A nanobody against a Flavobacteriales HMA domain-containing protein

The site on this HMA domain-containing protein from Flavobacteriales poses a problem of mixed chemistry. Its strands and the neighbouring helix and loop set aromatic and aliphatic side chains among acidic and basic ones, so a binder has to cover greasy surface without stranding a charge. All the structures here are predicted, and every effect on binding is computed from them rather than measured.

Target sequence: MKYVIISFFLFISINLFGQKKIELRFITNGVCEMCENRIEKSLLKLKGVWTVEWDVKTEETFVVYFPKKISEKEVHQAISNVGHDQICDCEEKKILAPDKIYEKLHNCCKYRNEEIRKSHEISG

Starting nanobody (VHH): QVQLVESGGGLVQAGGSLRLSCVVSGSVDRLREIGWYRQAPGKQRELVAAINRYGNPIYVDSVKGRFTISKDNAKKTVYLQMNSLKPEDTADYFCNLEARSGYDFEVWGQGTQVTVSS

Computed backbone of the complex, before any changes:
């Protein structure tokens, strides 16, 4: 009896919520195509992320997500969990990836290192 | 300049099938987020299905299991396969290229009519 009512309610809720999307923009530090793939893949595997694009030249992350399925905080956490620092219009203002995860990045992706950043800008 | 052209609409009996095509032309890189919308007489235009640039679809509940959205990047075409059609599916069907606020503009096709007779 009660399980039938719960199933019906969940079906209606999913239908009502699936159409609203939010656009979100913030900075994700990174320097290369490998960073782009890592950042975008970390979000695209999440339920509730519709699309994402990270621009290596501006470091801007553009993400569209369904707020009924995923929160802005979960979006930021997923990127942090793959080693990328973020600057956002949010309470924290800066979100630092855990050092132990950052240190596992390929050497050419060590975006906290100024010499590595400059080498990507010069080589183009 | 991007243009969307729909085709494949027509008259079909309830329970039948149609396949809609949305051909994207112009200076767009790869197919990005494309949606199929529909508008019945006297009603607001509503989302039916959408597909992101990675090929992941979403559907409204009323069409899940009956409609399939897909794409062919080489042909720059998005398809809507509509099976088990019902009179309630009667509408003008439009494809839409989603805008990214601040980067580009939304683009609509001119639509293709689907009529499902009982």
């Amino acid at each position: 009896m009660k399980y039938v009512i719960i199933s019906f309610f969940l079906f209606i809720s999913i239908n009502l919520f699936g159409q609203k999307k939010i656009e979100l923009r913030f900075i994700t530090n990174g320097v290369c195509e490998m960073c782009e793939n890592r950042i975008e893949k970390s979000l695209l595997k999440l339920k509730g992320v519709w699309t994402v694009e990270w621009d290596v030249k501006t470091e801007e992350t553009f993400v569209v997500y369904f707020p009924k399925k995923i929160s802005e905080k979960e979006v930021h956490q997923a990127i942090s969990n793959v080693g990328h620092d973020q600057i956002c219009d949010c309470e924290e203002k800066k979100i630092l990836a855990p050092d132990k995860i950052y240190e596992k990045l390929h050497n050419c992706c060590k975006y906290r290192n100024e010499e590595i950043r400059k080498s990507h800008e010069i080589s183009g | 300049q991007v243009q969307l052209v729909e085709s494949g609409g027509g008259l079909v009996q309830a329970g039948g099938s149609l396949r809609l095509s949305c051909v994207v032309s112009g200076s767009v890189d790869r197919l990005r987020e494309i949606g199929w919308y529909r508008q019945a007489p006297g009603k607001q235009r509503e989302l039916v299905a959408a597909i992101n640039r990675y090929g992941n679809p979403i559907y409204v509940d009323s069409v899940k299991g009956r409609f399939t959205i897909s794409k062919d990047n080489a042909k720059k075409t998005v398809y809507l396969q509509m099976n088990s059609l019902k009179p309630e599916d009667t509408a003008d069907y439009f494809c839409n290229l989603e805008a990214r606020s601040g980067y580009d503009f939304e683009v609509w096709g001119q639509g293709t009519q689907v009529t499902v007779s009982s």

Residues are numbered sequentially along each chain, not by an antibody scheme. Mutations are always in the binder, and each variant is compared with the parent sequence, meaning the best design so far.

1. Can E33A be regarded as beneficial for engagement of the target? No, it is predicted to be highly detrimental. In CDR1, E33 lies against target W50 and T51 and hydrogen-bonds to T51. With alanine, the complex cannot be modelled reliably. A methyl group has neither the reach nor the hydrogen-bond acceptors of glutamate, which probably explains the loss.

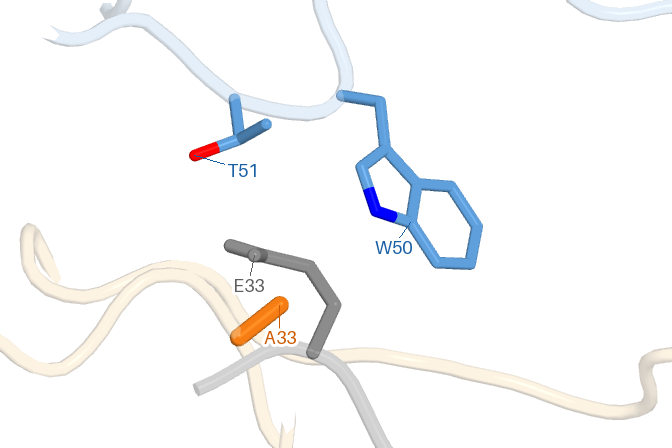
E33A beside target W50 and T51, with the old side chain gray, the new one orange and target residues blue. Throughout, dashed lines are the polar contacts of just the one model drawn; a bond that most other predictions lack is treated as absent in the text.

2. Does R32Y with S101I raise binding? It doesn't; it lowers predicted binding sharply. R32 in CDR1 has no stable partner, whereas S101 in CDR3 hydrogen-bonds to target E23 and, through backbone, to E23 and R25. No dependable binding mode emerges for the variant. Isoleucine lacks serine's hydroxyl, but either mutation could be responsible.

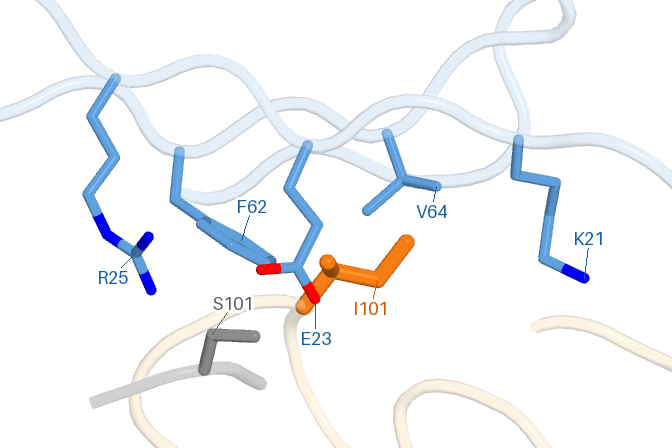
S101I near target E23, R25 and F62, with the variant laid onto the parent's pose.

3. Would R32F hurt how this binder sticks to the target? Yes, it is predicted to hurt badly. Although R32 makes no lasting contact, this mutation alone leaves the binder's placement uncertain. The contacts do not explain why; arginine may support the loop's shape or supply useful charge near an acidic surface.

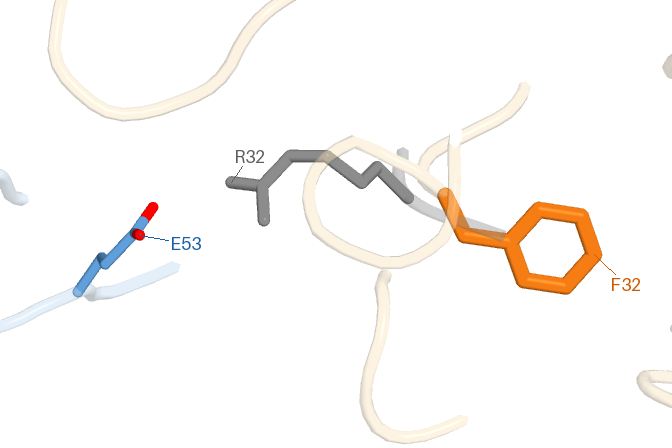
R32F near target E53, with the variant laid onto the parent's pose.

4. What is the binding verdict on A50E with S101P? Unfavorable: predicted binding is weaker. In CDR2, the new glutamate keeps alanine's contact with target W50 and adds a salt bridge to target K21. Proline rests against target E23 and F62 and retains the backbone bond to R25, but the hydrogen bonds to E23 vanish, and binder Y103 leaves F62. Those losses may outweigh the new salt bridge.

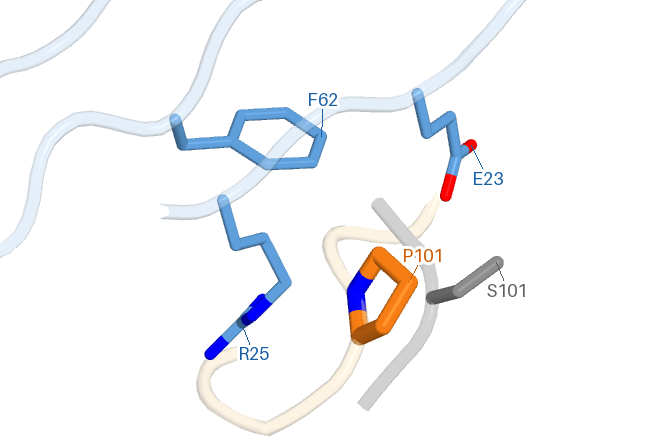
S101P with target E23, R25 and F62.

5. How is the effect of E98R with S101R best characterised? It is unfavorable: modelled binding suffers. In CDR3, E98 forms a salt bridge with target K21 and both touches and hydrogen-bonds to target W50. Neither new arginine finds a steady partner, perhaps because target K21 and R25 are also positive. The binder shifts, losing the bonds from its E33 to T51 and its R100 to E53. Binder R30 and R32 now touch target E53, but R32 also approaches the like charge of R25.

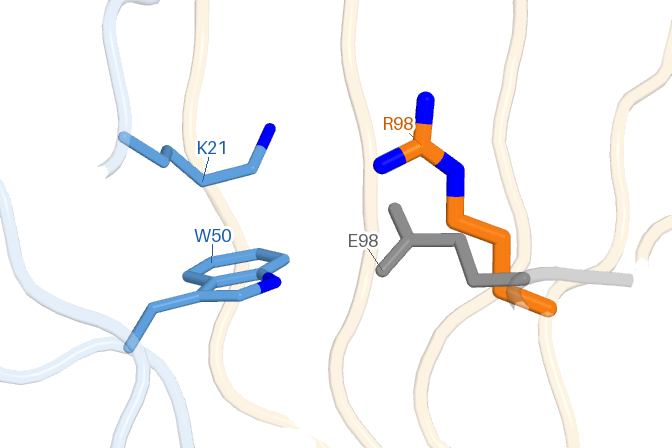
E98R with target K21 and W50.

6. Can R32K with R53N be regarded as beneficial? No, the pair is computed to be very detrimental. R53 in CDR2 forms a salt bridge with E40 on the target's helix, which neutral asparagine cannot reproduce, and the modelled complex becomes unreliable. Lysine preserves the charge at position 32, but that does not clear it of a share in the loss.

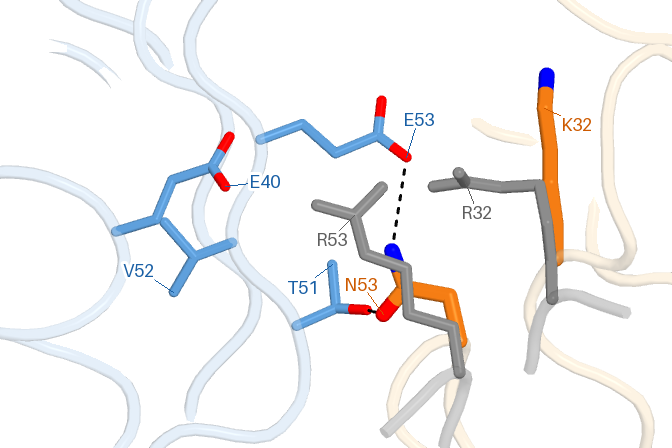
R53N and R32K with target E40, T51, V52 and E53.

7. Does R32Y with E33L raise binding? It doesn't; predicted binding falls steeply. The variant has no well-defined position on the target. Leucine could in principle cover target W50, but cannot replace the hydrogen bond from E33 to T51. Since an aromatic at position 32 is costly alone in variant 3, either mutation may be enough.

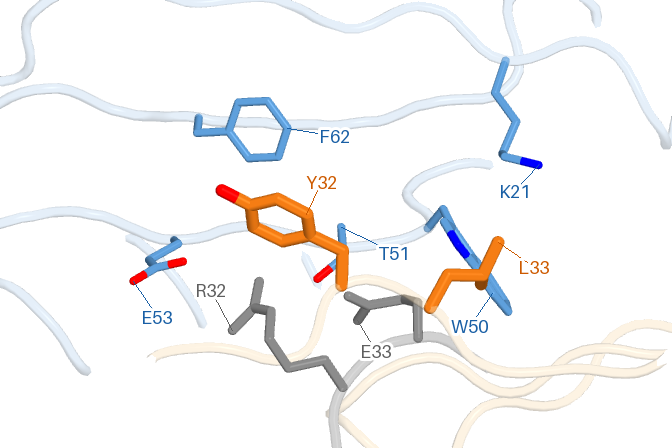
E33L and R32Y near target W50, T51 and E53, with the variant laid onto the parent's pose.

8. Would Y54V hurt how this binder sticks? No, it is predicted to help. Both tyrosine and valine at this CDR2 position rest against L44 on the target's helix. The binder shifts, giving up the contacts of its I58 with target F66 and its Y103 with F62. A compact hydrophobic group may let it seat better, although the contacts alone do not show the gain. This variant becomes the parent sequence.

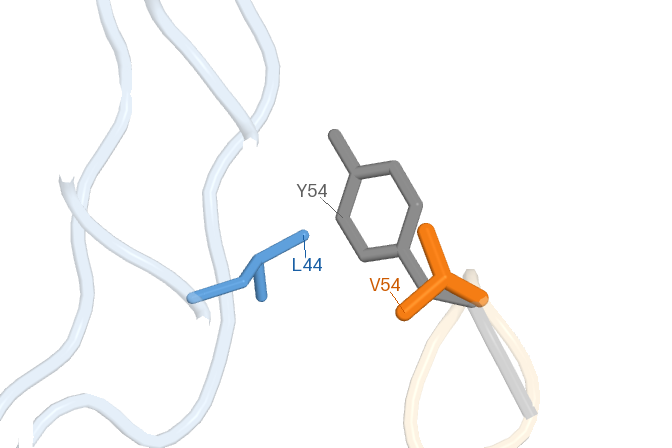
Y54V against target L44, with the old binder laid onto the new pose.

9. What is the verdict on N56D with A99G? Favorable: predicted binding is stronger. In CDR2, N56 only grazes target W50, and aspartate grazes W50 and L44. Position 99 in CDR3 just brushes target E23 as either residue. The pose moves again, but such faint contacts do not account for the gain. Glycine's flexibility or the added negative charge might contribute. Both mutations join Y54V in the parent sequence.

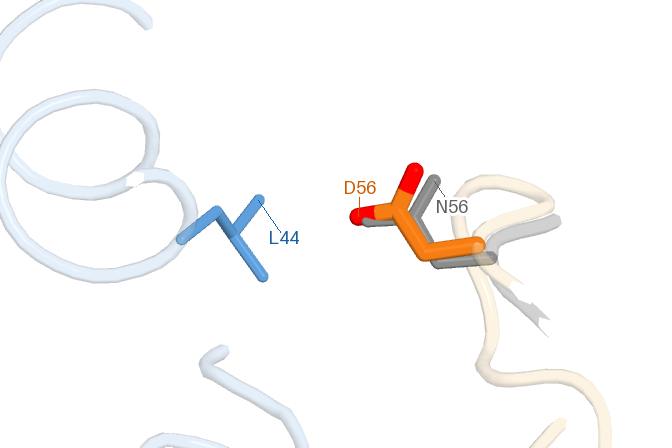
N56D near target L44.

10. How does R100L affect binding to the target? Very unfavorably: modelled binding suffers greatly. R100 in CDR3 pairs with target E53 while lying against F62. Leucine keeps F62 and adds T51, but cannot form the salt bridge. As the binder moves, its R53 also loses the salt bridge it now makes with E53, and its E98 loses the hydrogen bond to W50. Nonpolar contact appears a poor substitute for charge here.

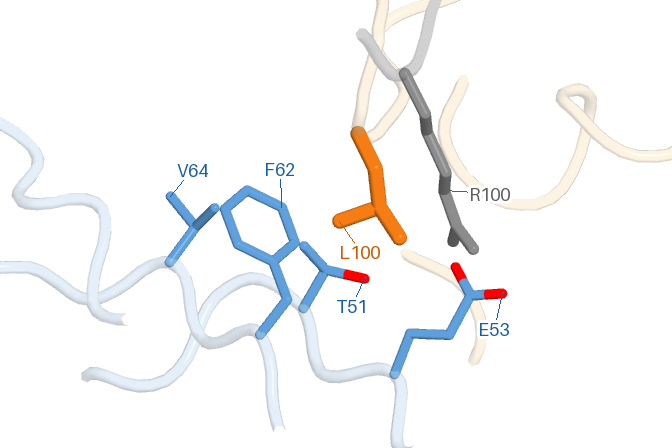
R100L with target T51, E53 and F62, with the old binder laid onto the new pose.

11. Can R53N with Y103R be regarded as beneficial? No, it is predicted to be strongly detrimental. Binder R53 bridges target E40 and E53 and hydrogen-bonds to the backbone of V52; asparagine keeps only that last bond. In CDR3, Y103 lies along target R25, and arginine keeps the contact but brings two positive charges together. Both mutations plausibly cost something, and a backbone bond between binder S101 and R25 in the shifted pose does not compensate.

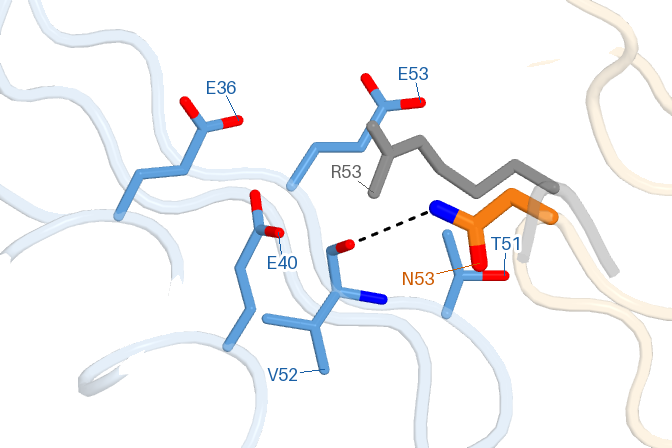
R53N with target E40, V52 and E53.

12. Does G99L with E106Y raise binding? It doesn't; it greatly lowers predicted binding. In CDR3, G99 scarcely meets target E23 and E106 has no regular partner, yet the variant cannot be placed with confidence. Lost contacts offer no explanation, though two bulky hydrophobic residues might reshape the loop.

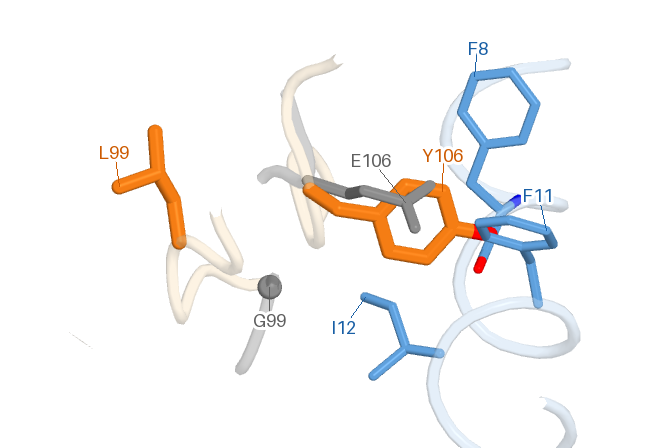
E106Y and G99L with target F8, F11 and I12, with the variant laid onto the parent's pose.

13. Would R100Y hurt how this binder sticks? Yes, it is predicted to hurt severely. Like leucine, tyrosine touches target T51 and F62 but forfeits the salt bridge to E53. The binder shifts, and its framework residue L47 leaves target L16. Two different neutral side chains faring so poorly suggests that arginine's charge matters.

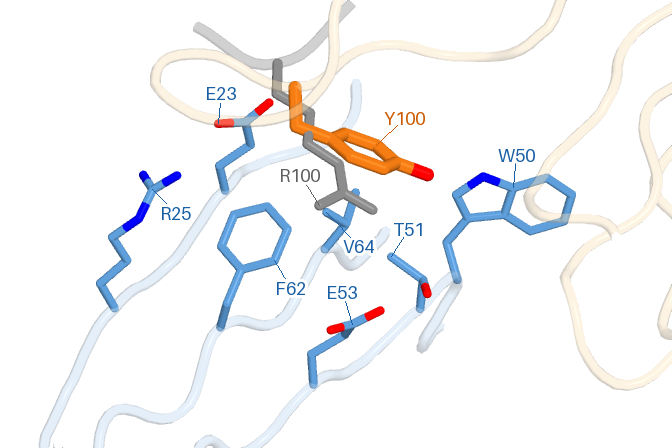
R100Y with target T51, E53 and F62.

14. What is the verdict on V54I? Unfavorable: computed binding is weaker. Isoleucine still meets target L44, and a backbone bond forms between binder S101 and target R25, but binder L47 loses target L16. Valine outperforms both isoleucine and tyrosine, so room beside L44 may be limited.

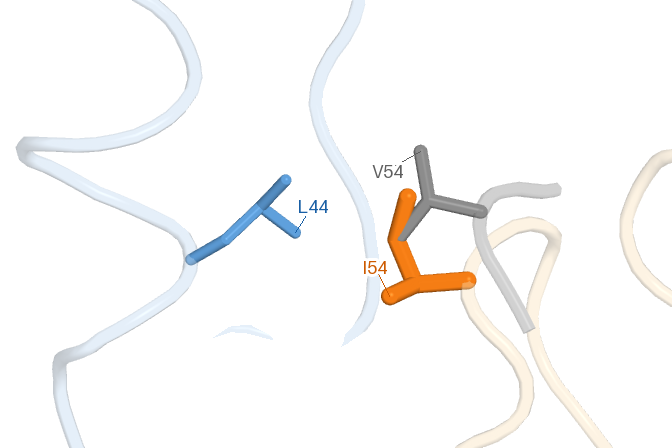
V54I against target L44.

15. How is the effect of N52K with V54S best characterised? It is very unfavorable: predicted binding suffers heavily. N52 in CDR2 lies against target W50 and hydrogen-bonds to its backbone, while V54 covers L44. No trustworthy arrangement is found for the variant. Lysine may be too long for that bond and serine too polar for L44, but their effects cannot be separated.

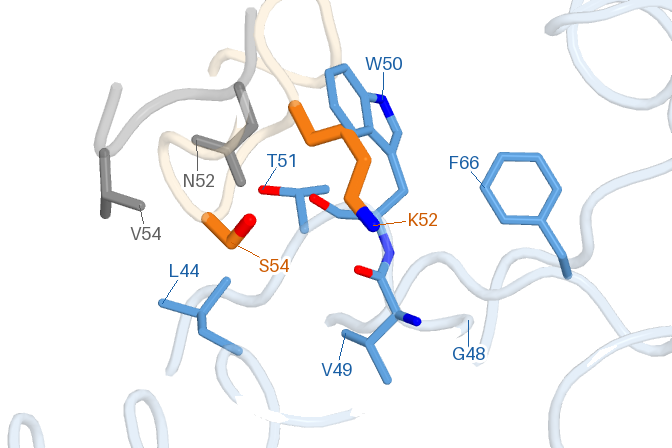
N52K and V54S near target L44 and W50, with the variant laid onto the parent's pose.

16. Can I58V with E98Q be regarded as beneficial? No, it is expected to be highly detrimental. I58 in CDR2 nestles among target L16, F17 and W50, and E98 hydrogen-bonds to W50. Both mutations look conservative, yet the binding mode becomes uncertain. The shorter valine may underfill the hydrophobic cluster, or the neutral amide may be a weaker acceptor.

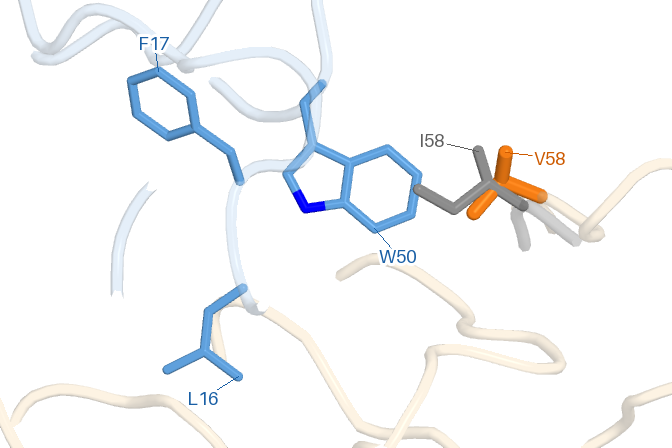
I58V with target L16, F17 and W50.

17. Does E33Q with G99Y raise binding? It doesn't; predicted binding drops a long way. The model no longer settles on a convincing complex. Glutamine could in principle retain the contacts of E33 with target W50 and T51, though without the charge. Tyrosine adds bulk at position 99, as leucine does in variant 12, but neither is tested alone.

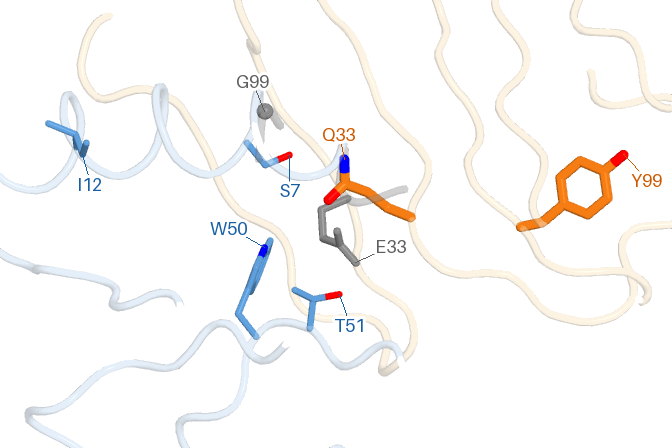
E33Q and G99Y with target S7, I12, W50 and T51.

The best design overall is variant 9, which carries Y54V, N56D and A99G. Its complex is modelled with confidence, and it is predicted to bind far better than the starting nanobody.

Final sequence: QVQLVESGGGLVQAGGSLRLSCVVSGSVDRLREIGWYRQAPGKQRELVAAINRVGDPIYVDSVKGRFTISKDNAKKTVYLQMNSLKPEDTADYFCNLEGRSGYDFEVWGQGTQVTVSS

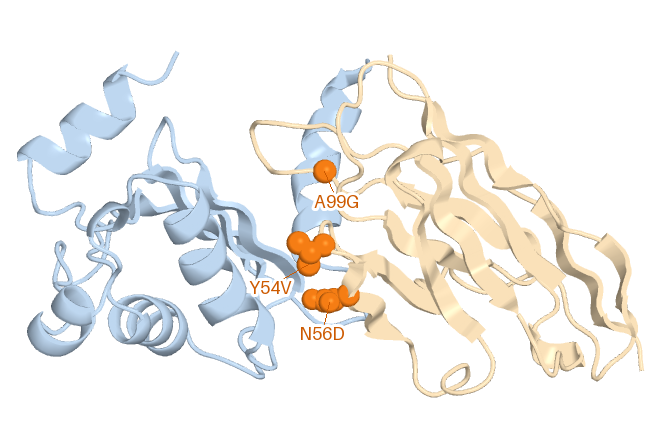
The whole final complex, with the target pale blue, the binder pale orange and the side chains that differ from the start as orange spheres.

The predictions favor a binder that surrounds target W50, using its A50, N52 and I58 for packing, N52 and E98 for hydrogen bonds, and E33 to bond to the adjacent T51. Target E40 and E53 are best met by arginines at binder positions 53 and 100, with R100 also covering F62. Target E23 and R25 are matched by the small polar S101 and the neutral aromatic Y103. For the hydrophobic patches, the models favor compact valine at position 54 against L44, and binder L47 and I58 against L16 and F17. They also favor D56 and G99, as a pair.

The predictions argue against shortening E33 to alanine, trading the charge of R100 for hydrophobic bulk, enlarging V54, or putting an aromatic in place of R32, even though that arginine has no steady contact. On the weaker evidence of paired mutations, they also discourage bulk at position 99, the loss of R53, and new positive charges facing target K21 and R25.